Nanobody replacements against a phage tail assembly chaperone-like protein

The target was the phage tail assembly chaperone-like domain-containing protein from a Rhodobiaceae bacterium.

Target sequence: MSKTIVNLTNPGKDPVDGDEIEERQGSLTINYTYLKSSETEDDKARFWRDMELKNTDPMASIPDWPNRDKYLAYRTKLRDWPSTSDFPDTKPTL

Starting nanobody, numbered sequentially like the target: QVQLVESGGGLVQAGGSLRLSCAASGSISSINIMGWYRQAPGKQRELVAAIMSTGTKIYADSVKGRFTISRDNAKNTVYLQMNSLKPGDTAVYYCNLASYDRSSEENYWGQGTQVTVSS

Folding the sequences together gives this model.
Amino acid sequence: MSKTIVNLTNPGKDPVDGDEIEERQGSLTINYTYLKSSETEDDKARFWRDMELKNTDPMASIPDWPNRDKYLAYRTKLRDWPSTSDFPDTKPTL
Amino acid sequence: QVQLVESGGGLVQAGGSLRLSCAASGSISSINIMGWYRQAPGKQRELVAAIMSTGTKIYADSVKGRFTISRDNAKNTVYLQMNSLKPGDTAVYYCNLASYDRSSEENYWGQGTQVTVSS
């Protein structure tokens, strides 16, 4: 995915706490207030995880879905991810 | 145990504006995502905009610069200000609230509200 970062508060400069940031990732635009802490990366990782859970809801909800057990295990990894040392840097895989 | 009440849809001429609201009630996890999806006839439901309880906002490229999402955390209400509307924005708009902080599946959808943009 291509990624573009724009500092709306201080154009052309590295972000400092409180700056409004616009980040483009593929077909999505993400707007947030910059914090030097890892909170912003946590938010982006959590959004991705929640979309993966949402996209796999049908696989989990239909008892005869092919390879359903694999999707259930994946969803467990997704739910547990924020409490692991891999979060937010290393995404779970199917 | 979560109910979503949507309002604000309707018919508008191209270039016009509408403001959608969605109020959530019930037992809601403090870490959640609220947002709007839309579905036009014959198309898949697509993300329009979402806002996390932390304030982080996500927009689809097709609405960037025209739509603004906001939320009032005290009321658990999300708003979508839709400006510069185009006929291609015509769709049923669905409010969504999701939280995956527990093993339970907390993913709630509103009934949808029709937005029609005439040329």
């Amino acid at each position: 995915m291509s990624k573009t970062i724009v500092n709306l508060t201080n154009p052309g400069k590295d972000p400092v706490d409180g700056d409004e940031i616009e980040e483009r990732q593929g077909s999505l635009t993400i707007n947030y207030t910059y914090l030097k802490s890892s909170e912003t990366e946590d938010d982006k990782a959590r959004f991705w995880r929640d979309m993966e859970l949402k996209n796999t809801d049908p696989m989990a909800s239909i008892p005869d879905w092919p390879n359903r057990d694999k999707y259930l295990a994946y969803r467990t990894k997704l739910r547990d991810w924020p409490s692991t040392s891999d979060f937010p840097d290393t995404k779970p895989t199917l | 145990q979560v109910q979503l009440v949507e309002s604000g849809g309707g018919l508008v001429q191209a270039g016009g504006s509408l403001r959608l609201s969605c109020a959530a009630s019930g037992s809601i996890s403090s870490i959640n995502i609220m947002g709007w999806y839309r579905q036009a006839p014959g198309k898949q439901r697509e993300l329009v905009a979402a806002i996390m309880s932390t304030g982080t906002k996500i927009y689809a490229d097709s609405v960037k610069g025209r739509f603004t999402i906001s939320r009032d955390n005290a009321k658990n209400t999300v708003y979508l200000q839709m400006n510069s509307l185009k006929p291609g924005d015509t769709a049923v708009y669905y409010c969504n609230l999701a939280s995956y902080d527990r093993s339970s599946e907390e993913n709630y959808w509103g009934q949808g509200t029709q937005v029609t943009v005439s040329s």

All structures and changes in binding described here were computational predictions, not laboratory measurements.

1. I33L, in the binder's CDR1, scored about level with the starting design and was not kept. Isoleucine had packed against the target's Phe47 and Asp50, while leucine reached only Phe47. Elsewhere, binder Asn107 lost its hydrogen bond to target Lys54. Neither loss appeared to cost much.

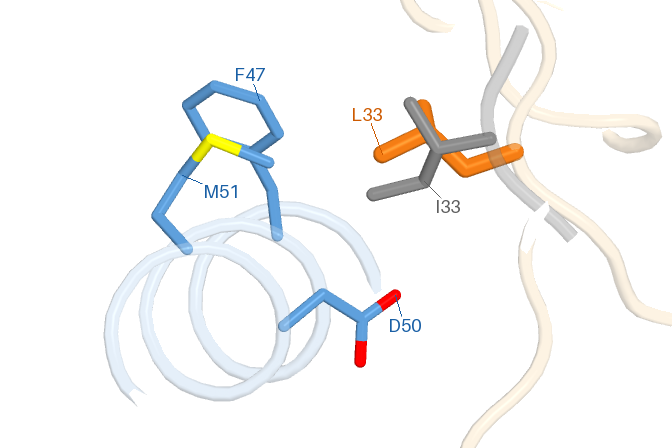
I33L near target Phe47, Asp50 and Met51, with the old side chain gray, the new one orange and target residues blue. Here and below, any dashes link polar atoms that lie close in one sampled model; the text follows the consensus of the predictions, so the two can differ.

2. N96Y, at the base of CDR3, was predicted to be damaging. Asparagine had hydrogen-bonded to Lys54 on a target helix. The mutant had no reliable docked structure, so it is only an inference that tyrosine was too bulky for this spot.

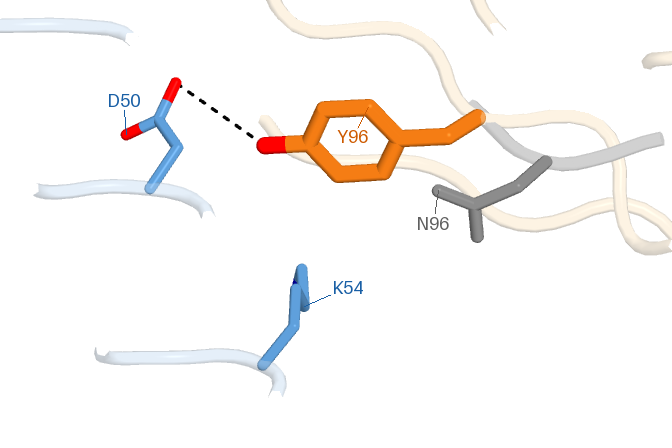
N96Y with target Asp50 and Lys54.

3. The CDR3 replacement S103G was predicted to be tolerated, with no real change, and was not adopted. Neither serine nor glycine made a lasting contact with the target, so the hydroxyl was probably dispensable.

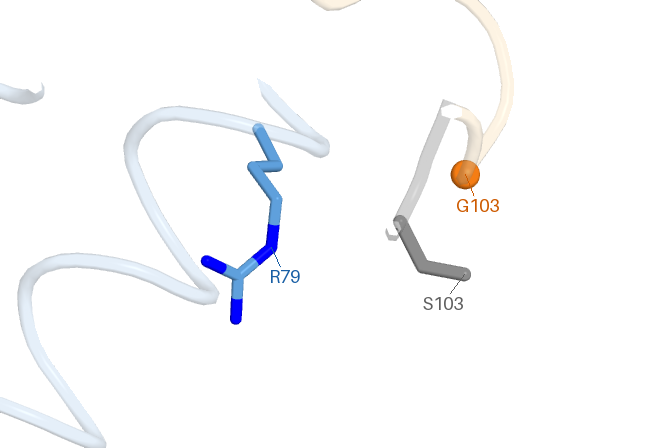
S103G with target Arg79.

4. T56I, in CDR2, scored far above the starting design and became the best design so far. Threonine had hydrogen-bonded to target Asp43, whereas isoleucine packed against target Tyr32 and Phe47, aromatic rings that plausibly suited a nonpolar neighbor. The binder's Met52 and Thr54 also let go of Asp43, and its Ile33 moved from target Phe47 to Lys54. Binder framework residue Tyr37 gained a hydrogen bond to the backbone of target Lys54 and packed against target Pro58.

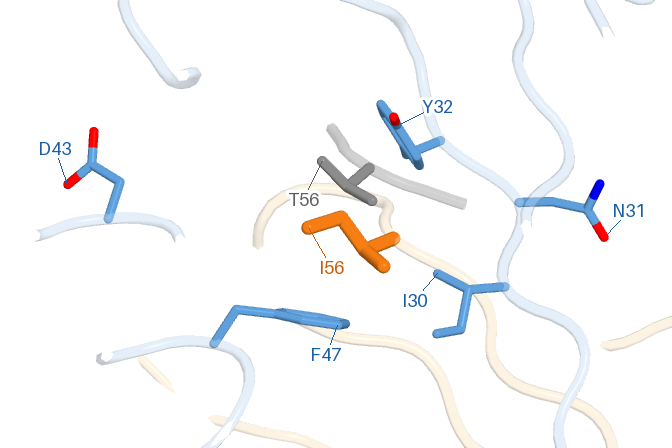
T56I with target Ile30, Asn31, Tyr32, Asp43 and Phe47.

5. With S99D in CDR3, the mutant scored below the best design so far. Neither residue touched the target consistently, yet the binder shifted. Its Ile33 returned to target Phe47 and Asp50, and its Tyr37 lost both newly gained contacts. The added charge may have acted indirectly, through the loop's shape.

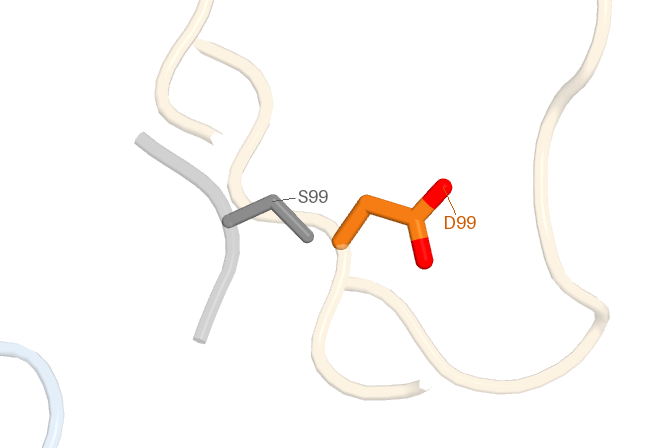
S99D, with no target residue close enough to be drawn.

6. G55T, in CDR2, was predicted to be damaging. Both residues merely grazed target Asn31, but binder Tyr37 lost its hold on the target's Lys54 backbone and Pro58. Glycine permits backbone angles that threonine resists, which may have mattered in this turn.

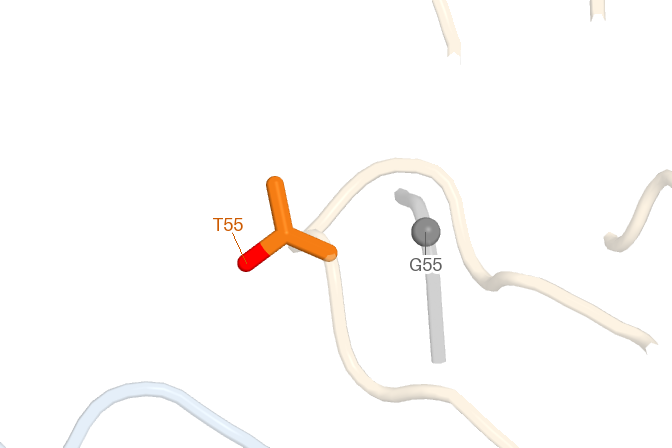
G55T, with no target residue within drawing range.

7. I33T/G55Q/S103T, with one replacement in each CDR, scored far below the best design so far. Binder position 33 traded target Lys54 for Phe47, position 55 still only brushed target Asn31, and position 103 lost a faint contact with target Arg79. In the binder's framework, Tyr37 slipped off target Pro58 and Gln44 off target Trp65. No single replacement could be blamed.

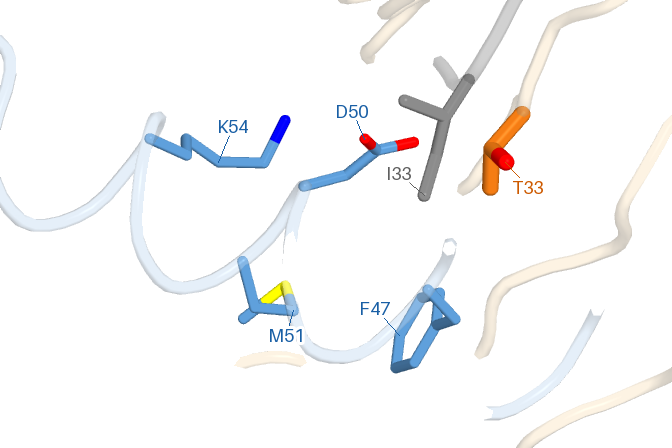
I33T with target Phe47, Asp50, Met51 and Lys54.

8. A98G/S103V/N107D, all in CDR3, was predicted to be highly damaging. Binder Asn107 had hydrogen-bonded to target Asp57, and aspartate instead put two negative charges close together. Glycine lost alanine's light contacts with target Lys54 and Asp57, valine skimmed target Arg79 as serine had, and the binder shifted. Repulsion was a plausible cause, although N107D was not tested alone.

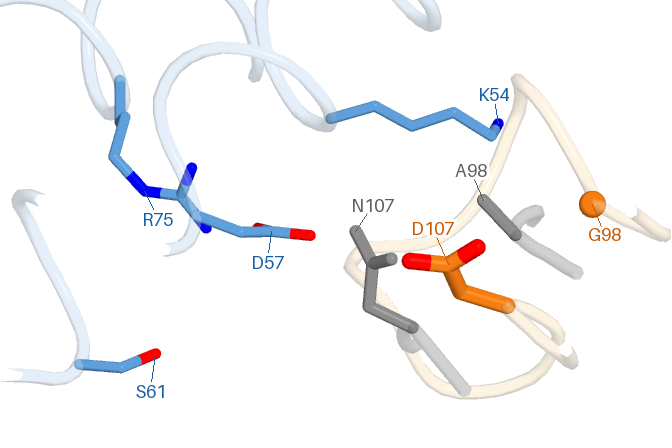
N107D and A98G with target Lys54, Asp57, Ser61 and Arg75.

9. The CDR3 mutant Y100F scored far below the best design so far. Tyrosine had lain against the target's helical residues Asp50, Leu53, Lys54 and Asp57, hydrogen-bonding to Asp57 and the Lys54 backbone. Phenylalanine packed only against target Arg49 and Asp50, and the binder moved. Since only a hydroxyl was removed, that group probably anchored the ring.

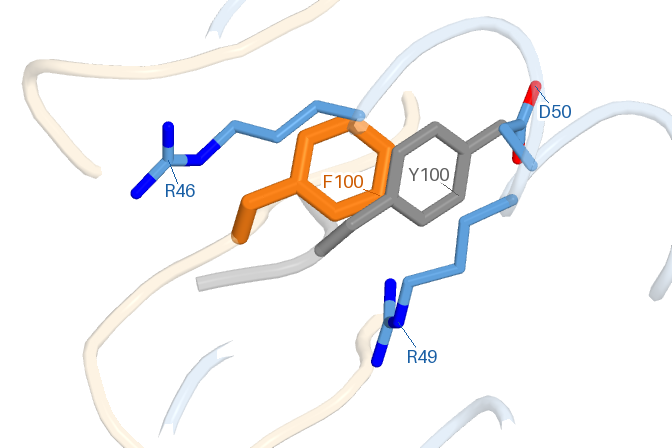
Y100F with target Arg46, Arg49 and Asp50, the old binder laid onto the new pose.

10. For K57T, in CDR2, the prediction was damaging. The backbone hydrogen bond to Asn31 on a target strand survived, as it needs no particular side chain. Farther away, binder Tyr100 lost its bond to the backbone of target Lys54, and binder Trp109 left target Pro58. The local contacts did not explain these losses.

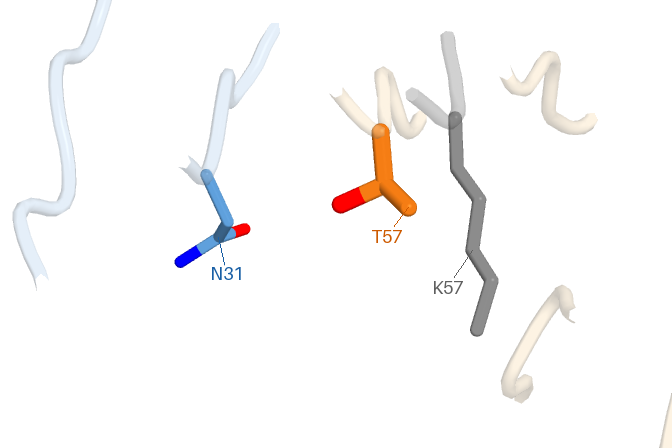
K57T with target Asn31.

11. M52L/K57T/R102Y, spanning CDR2 and CDR3, scored far below the best design so far. Binder Met52 had packed against target Phe47, but leucine met Asp43 instead. Binder Thr57 kept the backbone bond to target Asn31, and Tyr102 reached target Ser83, where arginine had made no stable contact. The binder shifted, and its Tyr37 lost target Pro58. K57T had been damaging alone, but each replacement's share here was unclear.

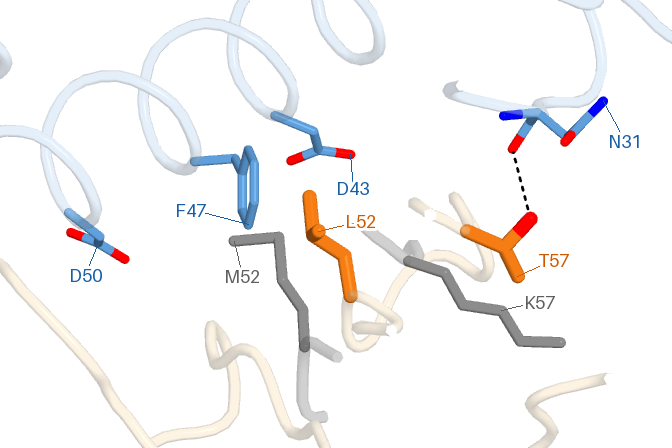
K57T and M52L with target Asn31, Asp43, Phe47 and Asp50.

12. N107H, in CDR3, was predicted to be severely damaging. Asparagine had packed against and hydrogen-bonded to target Asp57, while the mutant could not be placed with confidence. Together with the earlier aspartate mutant, this suggested a need for a small, neutral hydrogen-bond donor.

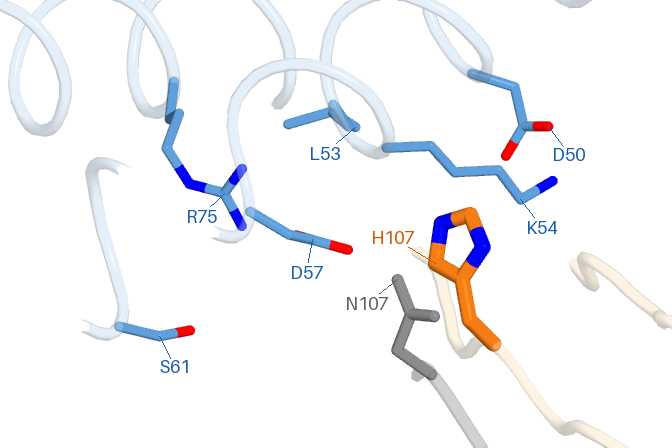
N107H with target Asp50, Leu53, Lys54, Asp57, Ser61 and Arg75.

13. M52Y, in CDR2, was predicted to be advantageous and was carried forward with T56I. Methionine had packed only against target Phe47. Tyrosine covered the target's Phe47, Asp50 and Met51 and hydrogen-bonded to Asp50, so a ring with a polar tip seemed to suit this partly oily, partly charged helix face. Binder Ile56 gave up Phe47, evidently at an acceptable cost.

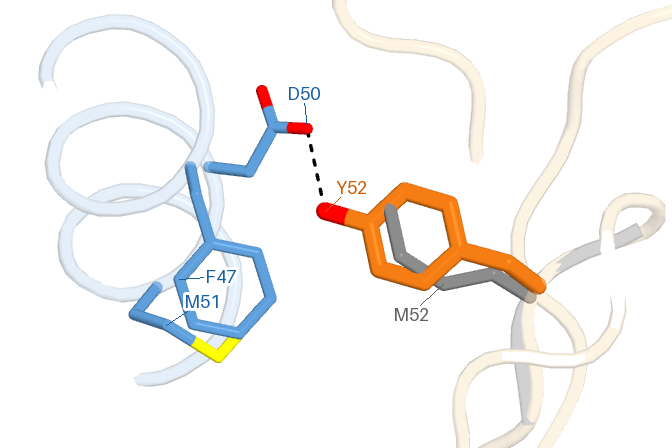
M52Y with target Phe47, Asp50 and Met51.

14. S99D/S104G/E106Y, within CDR3, scored above the best design so far and took its place. Binder Gly104 made a backbone hydrogen bond to target Arg79, where serine had had no regular partner. Positions 99 and 106 had no steady target contact before or after. Binder Asp101 gained salt bridges to target Arg46 and Arg49, and binder Tyr37 a hydrogen bond to target Asp57. The loop may have settled differently, but credit belonged to the set, especially as S99D alone had been damaging in an earlier background.

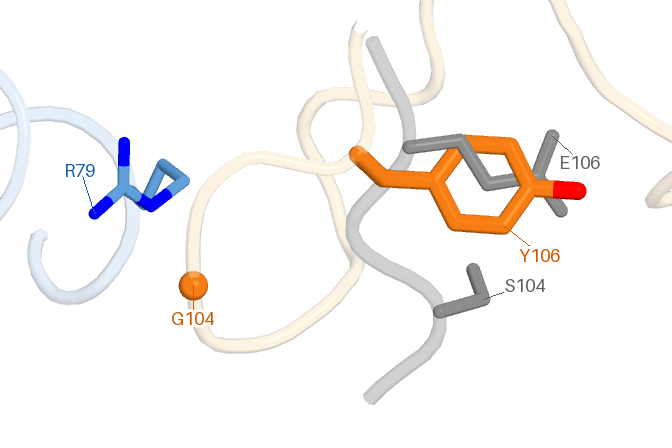
S104G and E106Y with target Arg79, the old binder laid onto the new pose.

15. K57L, in CDR2, scored far below the best design so far. The backbone bond to target Asn31 persisted, and binder Asp61 even gained a hydrogen bond to target Thr29, so the contacts gave no explanation. Both threonine and leucine removed a positive charge, which may have been useful against this acidic target.

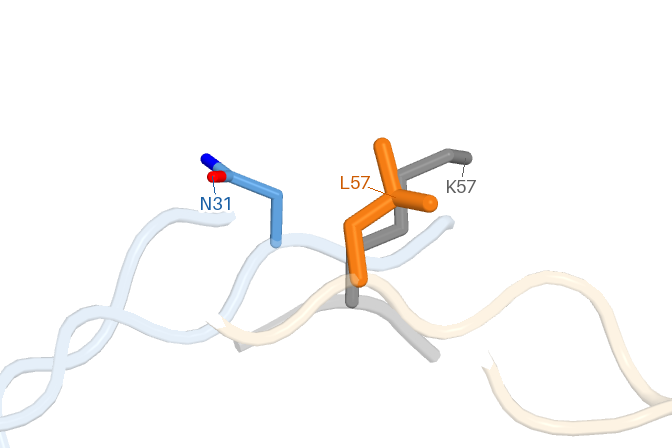
K57L with target Asn31.

16. I31L/Y52M/G104R, touching all three CDRs, was predicted to be highly damaging. Binder Leu31 grazed target Arg46, which isoleucine had not steadily reached. Methionine exchanged tyrosine's contacts with target Phe47, Asp50 and Met51 for Asp43, and arginine lost glycine's bond to target Arg79. The binder shifted, loosening its Tyr37 from the target. Reversing M52Y probably contributed, though the replacements were not separated.

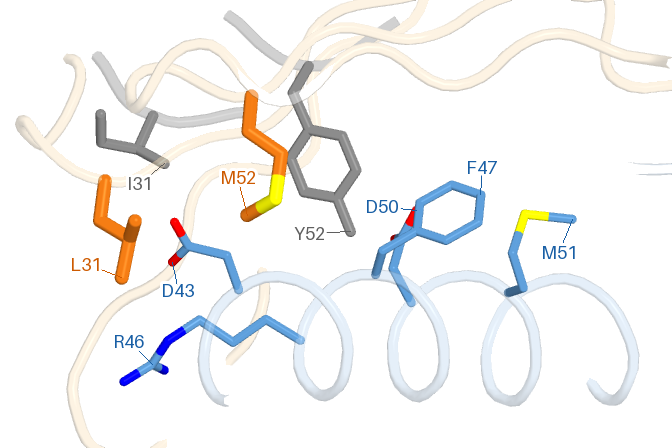
Y52M and I31L with target Asp43, Arg46, Phe47, Asp50 and Met51.

The best design overall carried M52Y/T56I/S99D/S104G/E106Y. It scored far above the start, with a confidently predicted interface.

Final sequence: QVQLVESGGGLVQAGGSLRLSCAASGSISSINIMGWYRQAPGKQRELVAAIYSTGIKIYADSVKGRFTISRDNAKNTVYLQMNSLKPGDTAVYYCNLADYDRSGEYNYWGQGTQVTVSS

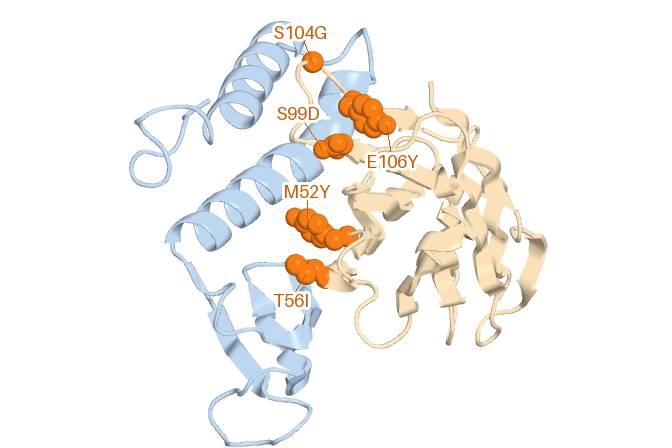
The final complex, with the target pale blue, the binder pale orange and side chains that differ from the start as orange spheres.

The predictions favored a binder that gripped both the target's strand edge and its helices. On the strands, binder Lys57 and Tyr59 paired with the backbone of target Asn31 and Thr29, while binder Asp61 and Lys64 formed salt bridges with target Arg24 and Glu22. The nonpolar surface around target Leu28, Tyr32, Phe47 and Met51 suited isoleucines at binder positions 56 and 58, and a tyrosine at 52 that also bonded to target Asp50.

Around target Lys54 and Asp57, the predictions favored neutral hydrogen-bonding side chains: the binder's Tyr37, Tyr100, Asn96 and Asn107. Acidic binder residues at 101 and 105 matched target Arg46, Arg49, Arg75 and Arg79. The predictions argued against removing the hydroxyl of binder Tyr100, enlarging either asparagine, or replacing binder Gly55 or Lys57, and more tentatively against placing an acid beside target Asp57. Poses that drew CDR2 toward target Asp43 and binder Tyr37 away from target Pro58 repeatedly accompanied poorer predicted binding.